An arginine projecting from a helix, with a second arginine beside it and hydrophobic side chains nearby, marked the site on the target, a bacterial DUF4145 domain-containing protein. The starting design was a 71-residue minibinder that met this surface with two helices.

Target sequence: MHLSLEDFCELVKGLEKTNAEKALALLWYHDRKQPDLAMSAGQLTRLLGDHHIGTANSTALAGAIRRTRLASERTAGFSLKPGSRKLIRDWLPSHLEGVQPVMDHASGFLPEAVWRSNRGYVEAVCRELNGCFRAAFYNSAAVMLRRLLETLIIEAYEHLGRENEIRDAGGNYFMLVDLVERACGEKGHAGLNLGRDAKAALKEARQIGNWAAHARRFIAHASDLTKLQSGARLVVQELIQIAGIGR

Starting binder sequence: MMTRREQLEKIYHQVQSIMFQVNDMLDEGDLGKIDRPFLGQIAASLFVAMDELENAIEYNKWKEEAEKKRS

Here is the predicted structure of the unmutated complex.
């Protein structure tokens, strides 16, 4: 089941919380769609007003958000601290556990902020992936995602000077199945120290449309990709960071 | 004589080497606005080819194992 922004805003409107806390709940909703999203006080003020949750001066709202100590302020705005996600979730009704936000296909599978890098191929492939996703070509989107992840894993090991850990005796890089096993630190391998959610997303992305895993290679559904979307954004961000190719 | 799987693995690694060259060309500072879309599309096409090669390799690995079990 998915929860729309409008339905979520009605829940937030009814909370006995301050405008700053309600703004943080809205940031929490968007963070589930795009982890580590930063939103300005102006954006949050506009959301509060547009959905009739409350009126606030953006300067006053920024000060109030800072006083909660639940968000870090960056150039692009406020983003949630890691511990704040659980705390804000506890403000919300328990029946929201496992309910996913409605994803916006029009913005693509991976927002530009996720894949911005100094490598031109990452931009080219991510534009293709997003185009496939917007056009509902989900098998093609899955192909682009798997190859992107494979290439980023190799780039990460090369940046760390550890590429010999992912080569066979003939000097060839392992294919995605073995790369994922190594990167996730399975079977005693050192791995890339990926977070738990990034590891889960990496394993799932390998499986979507995979011929050998499920004999369902030909059919990737919208739900397969949308369920993976937040995790895929996270693992792409982590791998770009490890590979040293972020801007 | 190489098996079908071994032939496909060789092709996979040859295509991967080409993919890395194209990826590096996309980073060139003097790449013009007309050439960049060509190379971007080539990079995406190489991704598609590598994915199908991997699927074909996985299928042939499965087929080889199934044939051994039937003997």
């Amino acid at each position: 089941m998915h929860l729309s922004l409008e339905d979520f805003c009605e829940l937030v409107k009814g909370l006995e919380k301050t405008n700053a806390e309600k703004a943080l709940a809205l940031l929490w909703y968007h963070d589930r769609k795009q982890p580590d999203l930063a939103m300005s006080a102006g954006q949050l003020t506009r959301l509060l007003g547009d959905h009739h949750i409350g009126t606030a001066n953006s300067t006053a709202l920024a000060g109030a958000i800072r006083r909660t100590r639940l968000a870090s302020e960056r150039t692009a705005g406020f983003s949630l601290k890691p511990g704040s996600r659980k705390l804000i979730r506890d403000w919300l009704p328990s029946h929201l556990e496992g309910v996913q936000p409605v994803m916006d296909h029009a913005s693509g599978f991976l927002p530009e902020a996720v894949w911005r890098s100094n490598r031109g191929y990452v931009e080219a492939v991510c534009r293709e992936l997003n185009g496939c996703f917007r056009a509902a070509f989900y098998n093609s989107a899955a192909v682009m995602l798997r190859r992107l992840l494979e290439t980023l894993i190799i780039e990460a090991y090369e940046h760390l000077g550890r590429e010999n850990e992912i080569r066979d005796a003939g000097g060839n890089y392992f294919m995605l199945v073995d790369l994922v096993e190594r990167a996730c630190g399975e079977k005693g391998h050192a791995g890339l120290n990926l977070g738990r959610d990034a590891k889960a997303a990496l394993k799932e992305a390998r499986q979507i449309g995979n011929w050998a895993a499920h004999a369902r290679r030909f059919i990737a559904h919208a739900s397969d990709l949308t369920k993976l979307q937040s995790g895929a954004r996270l693992v792409v961000q982590e791998l770009i960071q490890i590979a040293g190719i972020g801007r | 004589m190489m098996t079908r799987r071994e032939q496909l693995e060789k092709i996979y690694h040859q295509v991967q080497s080409i993919m890395f060259q194209v990826n590096d060309m996309l980073d060139e500072g003097d790449l013009g606005k007309i050439d960049r879309p060509f190379l971007g599309q080539i990079a995406a096409s190489l991704f598609v080819a590598m994915d199908e090669l991997e699927n074909a390799i996985e299928y042939n690995k499965w087929k080889e194992e199934a044939e051994k079990k039937r003997s």

Nothing here was measured experimentally; all structures and binding effects were computational predictions. Every mutation was in the binder, and each candidate was built from the best design so far and compared with it.

The first candidate was Tyr12Ala+Phe47Trp. On helix 1, Tyr12 hydrogen-bonded to target Arg147 and Glu150 and touched Met175; on helix 2, Phe47 sat among target Val125, Met144, Arg147 and Leu148. The pair ranked lower. Alanine kept only the Met175 contact, while tryptophan left Leu148 and reached target Ala124 and Glu128. Either the trimmed side chain or the bulkier ring could have been responsible.

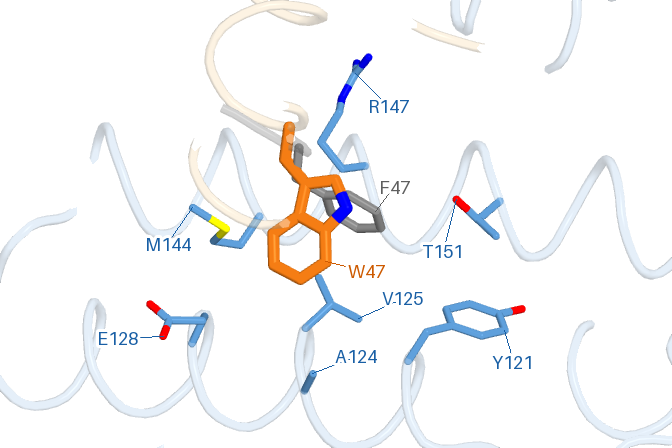
Phe47Trp near target Val125, Met144 and Arg147, with the old side chain gray, the new one orange and target residues blue. Dashes in these pictures mark polar contacts in a single prediction; the text goes by what most predictions agree on, which may be fewer bonds.

His13Ser+Phe47His changed the same phenylalanine along with a helix 1 histidine that rested against target Asn172. This candidate was predicted to bind more weakly. It could not be placed reliably on the target. A polar ring may have suited the hydrophobic patch poorly, but the two effects were not separable.

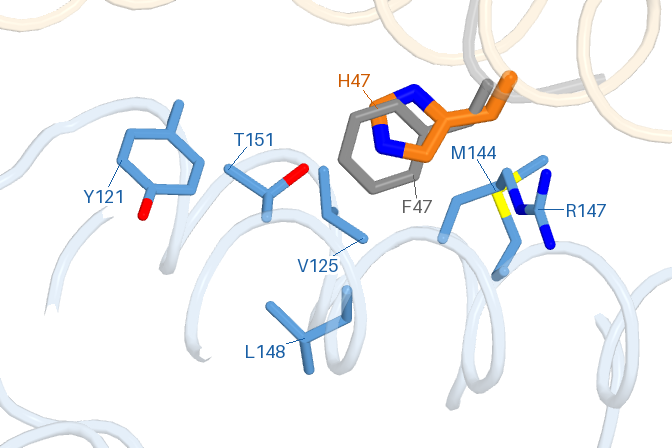
Phe47His among target Val125, Met144, Arg147 and Leu148.

His13Ile, made alone, replaced the histidine beside target Asn172 with a branched hydrocarbon. It ranked worse. The binding geometry was uncertain, so a preference for a polar neighbour at that asparagine remained only a guess.

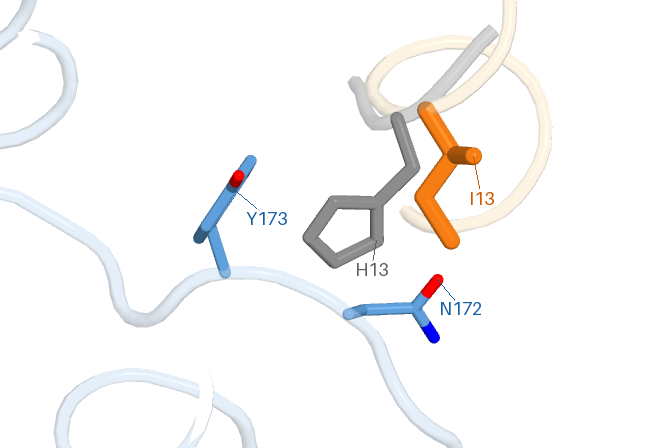
His13Ile beside target Asn172 and Tyr173.

Next came Asp27Tyr+Met50Val. Asp27, on helix 1, formed a salt bridge with target Arg119 and a hydrogen bond to the Gly120 backbone, whereas Met50, on helix 2, only grazed target Arg147 and Glu150. The modelled interaction became much weaker, with no dependable arrangement of the complex. Losing the aspartate's charge was a plausible cause, though the valine might have contributed.

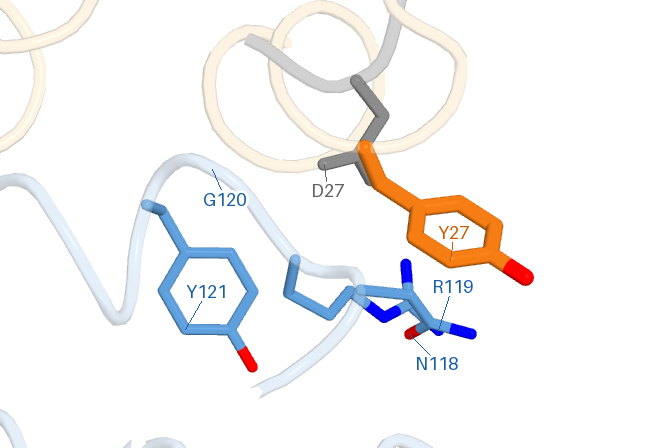
Asp27Tyr near target Arg119, Gly120 and Tyr121.

Ala44Ile enlarged a helix 2 side chain whose methyl group touched target Glu128 and Met144. The candidate ranked far higher and became the best design so far. Isoleucine kept the same partners, probably filling the space between the helices more completely and burying more nonpolar surface. Binder Phe47 also gained contact with target Tyr121, and binder Glu54 with target Met175.

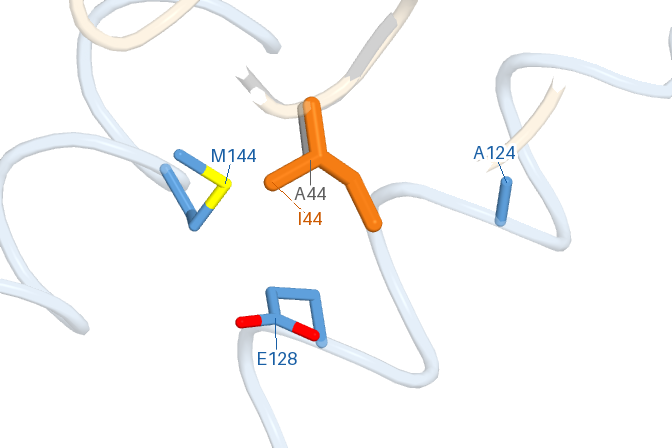
Ala44Ile facing target Ala124, Glu128 and Met144.

Glu54Asp shortened the helix 2 acid that paired with target Arg147 and lay against Met175. It was predicted to be beneficial and was carried forward. Aspartate preserved both interactions, although it sat near the like charge of target Glu150. The contacts did not explain the gain; perhaps the shorter chain gave up less freedom in forming its salt bridge.

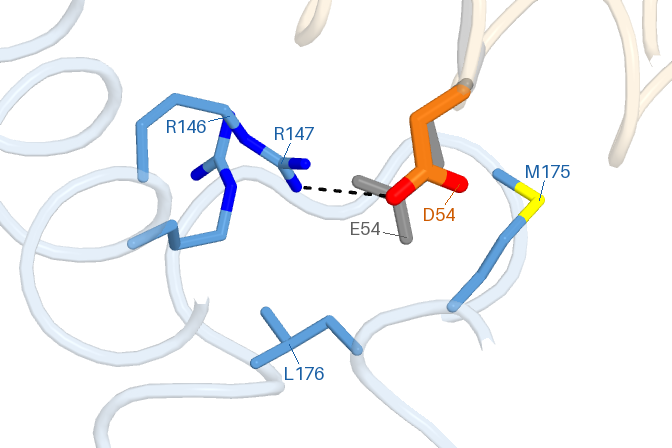
Glu54Asp near target Arg146, Arg147 and Met175.

Asp51Tyr exchanged another helix 2 acid, which touched target Val143 and formed salt bridges with Arg146 and Arg147. Predicted binding was far weaker. Tyrosine still lay against Val143 and Arg147 and hydrogen-bonded to the target's Gly209 backbone, while binder Asp54 picked up Arg146. Apparently none of this made up for a negative charge shared between the arginines.

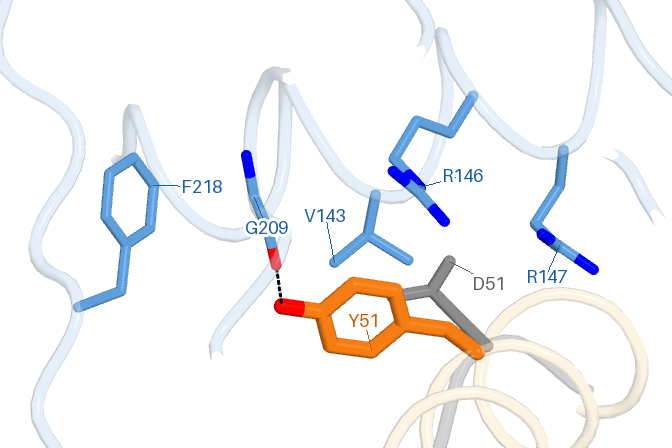
Asp51Tyr with target Val143, Arg146, Arg147 and Gly209.

Asp27Ile put a nonpolar side chain where aspartate had engaged target Arg119 and the Gly120 backbone. It ranked far worse, and its placement was unreliable. Isoleucine's side chain can form neither a salt bridge nor a hydrogen bond, which likely accounted for the drop.

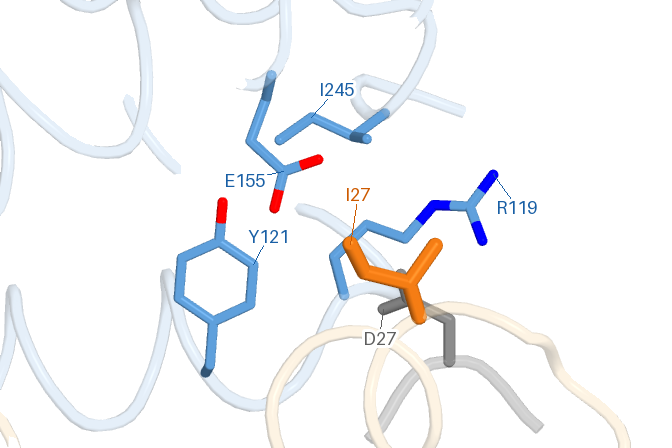
Asp27Ile, with the old binder laid onto the new pose, and target Arg119, Tyr121, Glu155 and Ile245.

Tyr59Val removed a ring late in helix 2 that leaned on target Trp211. The mutation was predicted to be neutral and was not kept. Valine made no lasting contact with the target, suggesting that the aromatic pairing had contributed little.

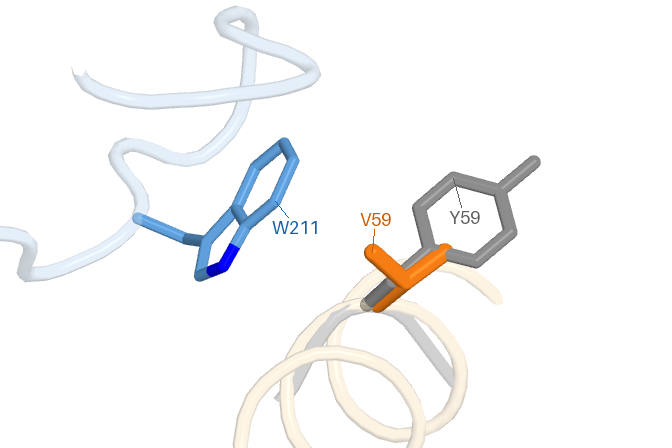
Tyr59Val and target Trp211.

In Tyr12Phe+Ala43Leu, the tyrosine lost the hydroxyl that bonded to target Arg147 and Glu150, and a helix 2 alanine with no consistent partner grew larger. The modelled interaction got stronger, and both mutations were retained. Phe12 stayed against target Met175, while Leu43 reached target Tyr121 and Val125. Binder Met19 and Ile44 gained target Thr151 and Val125, respectively, though Phe47 left Tyr121. Broader hydrophobic packing was a likely reason, but neither mutation was tested alone.

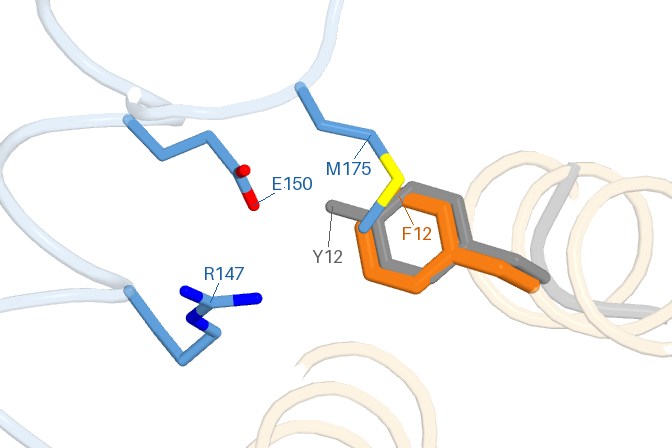
Tyr12Phe beside target Arg147, Glu150 and Met175.

Leu26Val+Asp54Glu shortened a helix 1 leucine lying over target Gly120 and Tyr121 and lengthened the acid next to target Arg147 and Met175. The combination ranked far lower. Valine no longer reached Tyr121, while glutamate kept the salt bridge; binder Met19 and Phe47 lost target Thr151 and Leu148, respectively. Glutamate had already ranked below aspartate here, and the lost packing may have added to that cost.

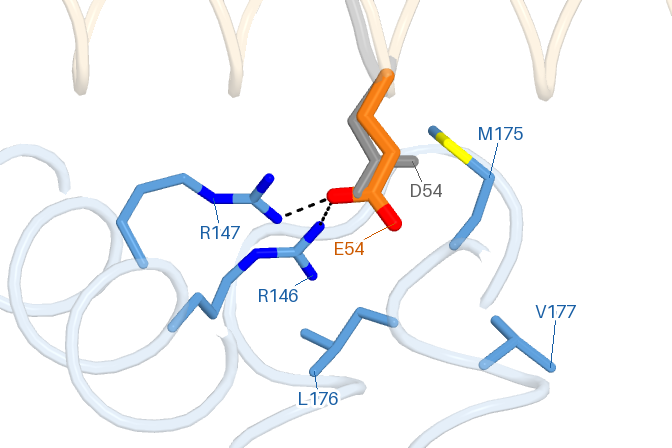
Asp54Glu near target Arg146, Arg147 and Met175.

Phe20Tyr+Asn55His altered a helix 1 ring seated on target Ile154 and Tyr173, and a helix 2 asparagine that brushed target Gly209, Trp211 and Arg217. Together they were predicted to be deleterious. His55 hydrogen-bonded to target Arg146, Trp211 and the Gly209 backbone, but Tyr20 made only glancing contact, and binder Met19 left Thr151. Looser hydrophobic packing may have outweighed the new polar bonds.

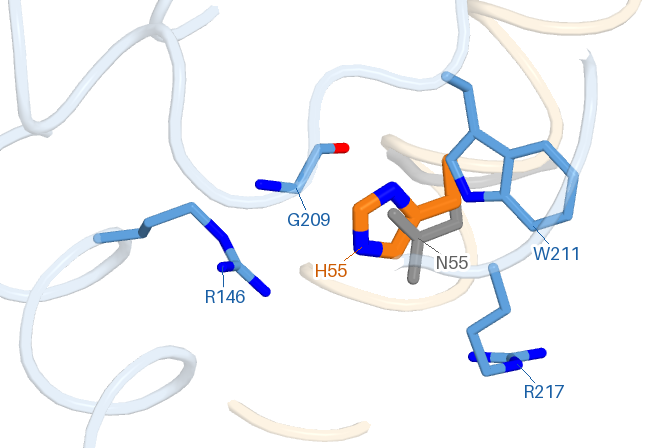
Asn55His among target Arg146, Gly209, Trp211 and Arg217.

Leu43Asp introduced a charge where leucine covered target Tyr121 and Val125. This candidate was predicted to bind much more weakly. Aspartate scarcely reached either residue, and binder Phe47 lost target Met144 and Leu148. A carboxylate is costly to strip of water, and this patch probably offered nothing in return.

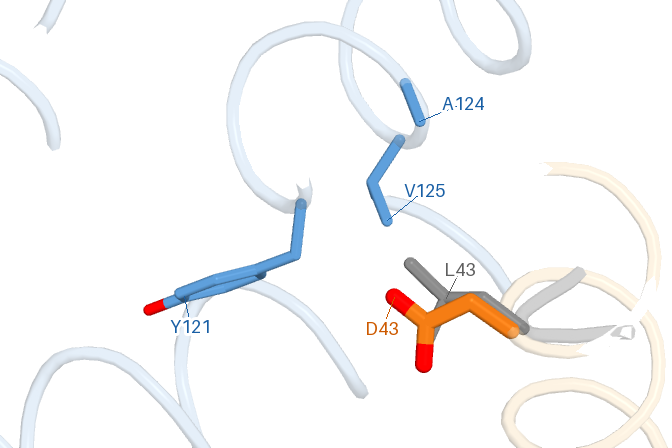
Leu43Asp facing target Tyr121, Ala124 and Val125.

Asp27Tyr, now on its own, replaced the acid held by target Arg119 and the Gly120 backbone. It ranked far lower, and no trustworthy geometry emerged. Tyrosine was thus unfavorable even without Met50Val, which, together with the isoleucine result, pointed to a need for a compact acid here.

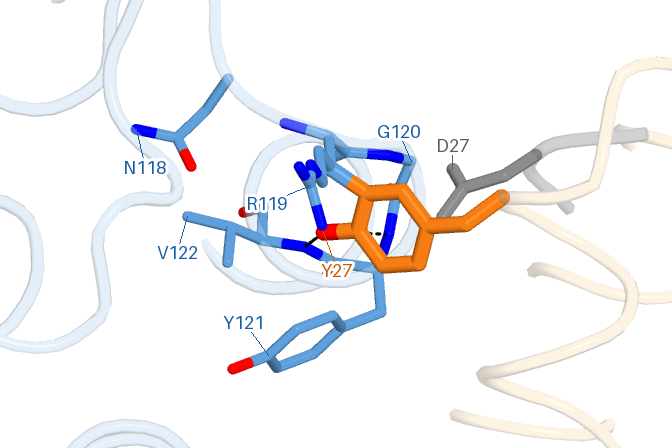
Asp27Tyr beside target Asn118, Arg119, Gly120 and Tyr121.

Ile44Ala cut back the side chain spanning target Val125, Glu128 and Met144. The modelled interaction weakened. Alanine lost Val125, and although binder Gln41 gained a hydrogen bond to Glu128, binder Asp24 and Met19 parted from target Arg119 and Thr151, respectively. The reversal supported the idea that this position benefited from nonpolar bulk.

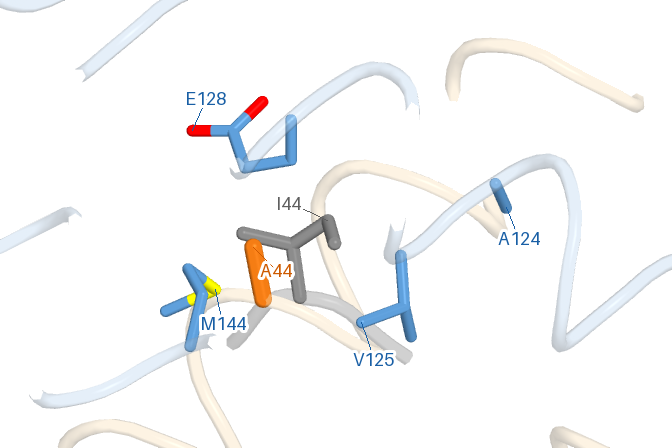
Ile44Ala with target Val125, Glu128 and Met144.

Asn23Ala trimmed a helix 1 residue that touched target Tyr121 and hydrogen-bonded through its own backbone to target Arg119. The ranking was essentially unchanged, so asparagine stayed. Alanine still met Tyr121, while the hydrogen bond disappeared and nearby packing shifted. The amide side chain seemed dispensable.

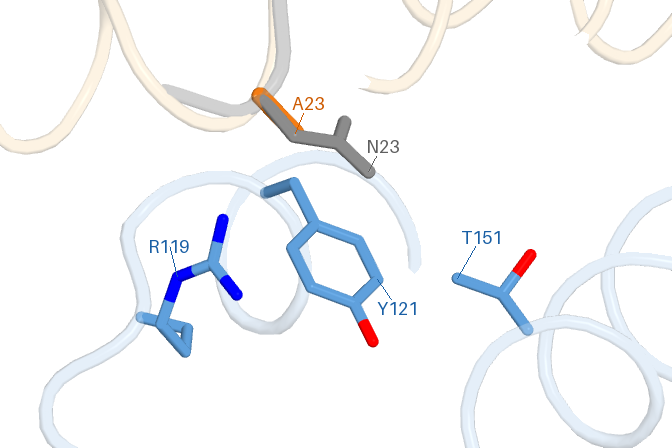
Asn23Ala near target Arg119, Tyr121 and Thr151.

Asp51Trp placed a large ring where aspartate touched target Val143 and bridged Arg146 and Arg147. It was predicted to be strongly deleterious. The complex could not be modelled with confidence, but as with tyrosine at this position, lost charge pairing and added bulk were likely causes.

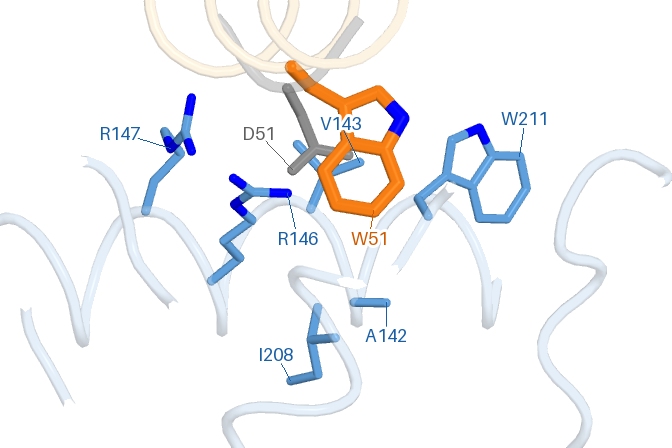
Asp51Trp among target Val143, Arg146, Arg147 and Trp211.

The best design overall carried Tyr12Phe+Ala43Leu+Ala44Ile+Glu54Asp. It ranked far higher than the start, and its interface was predicted with confidence.

Final binder sequence: MMTRREQLEKIFHQVQSIMFQVNDMLDEGDLGKIDRPFLGQILISLFVAMDELDNAIEYNKWKEEAEKKRS

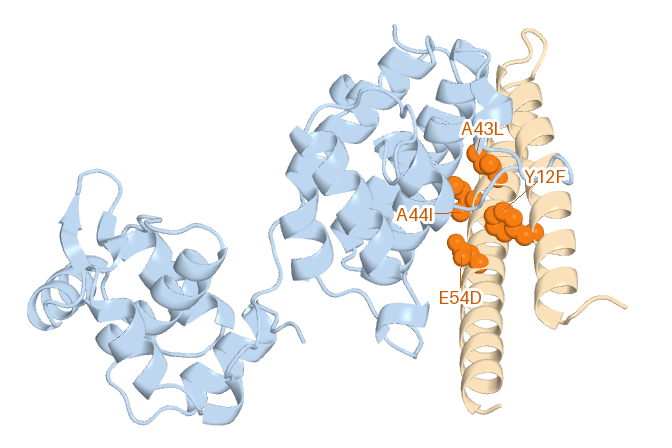
The final complex, with the target pale blue, the binder pale orange and side chains that differ from the start as orange spheres.

For this target, the predictions favored a hydrophobic centre flanked by short acids. Binder Asp27 met target Arg119 and the adjoining loop backbone, Asp51 paired with target Arg146 and Arg147, and aspartate was preferred to glutamate at binder position 54. Between these charged regions, binder Leu43, Ile44 and Phe47 covered the patch formed by target Tyr121, Val125, Met144 and Leu148, with Ile44 giving the clearest single gain. Binder His13 was better kept than made isoleucine, while support for Phe12, Phe20, Leu26 and Phe47 came only from paired mutations. Binder positions 23 and 59 tolerated smaller side chains. The predictions argued against replacing Asp27 or Asp51 with bulky uncharged residues, placing an acid at position 43, or shrinking Ile44 to alanine.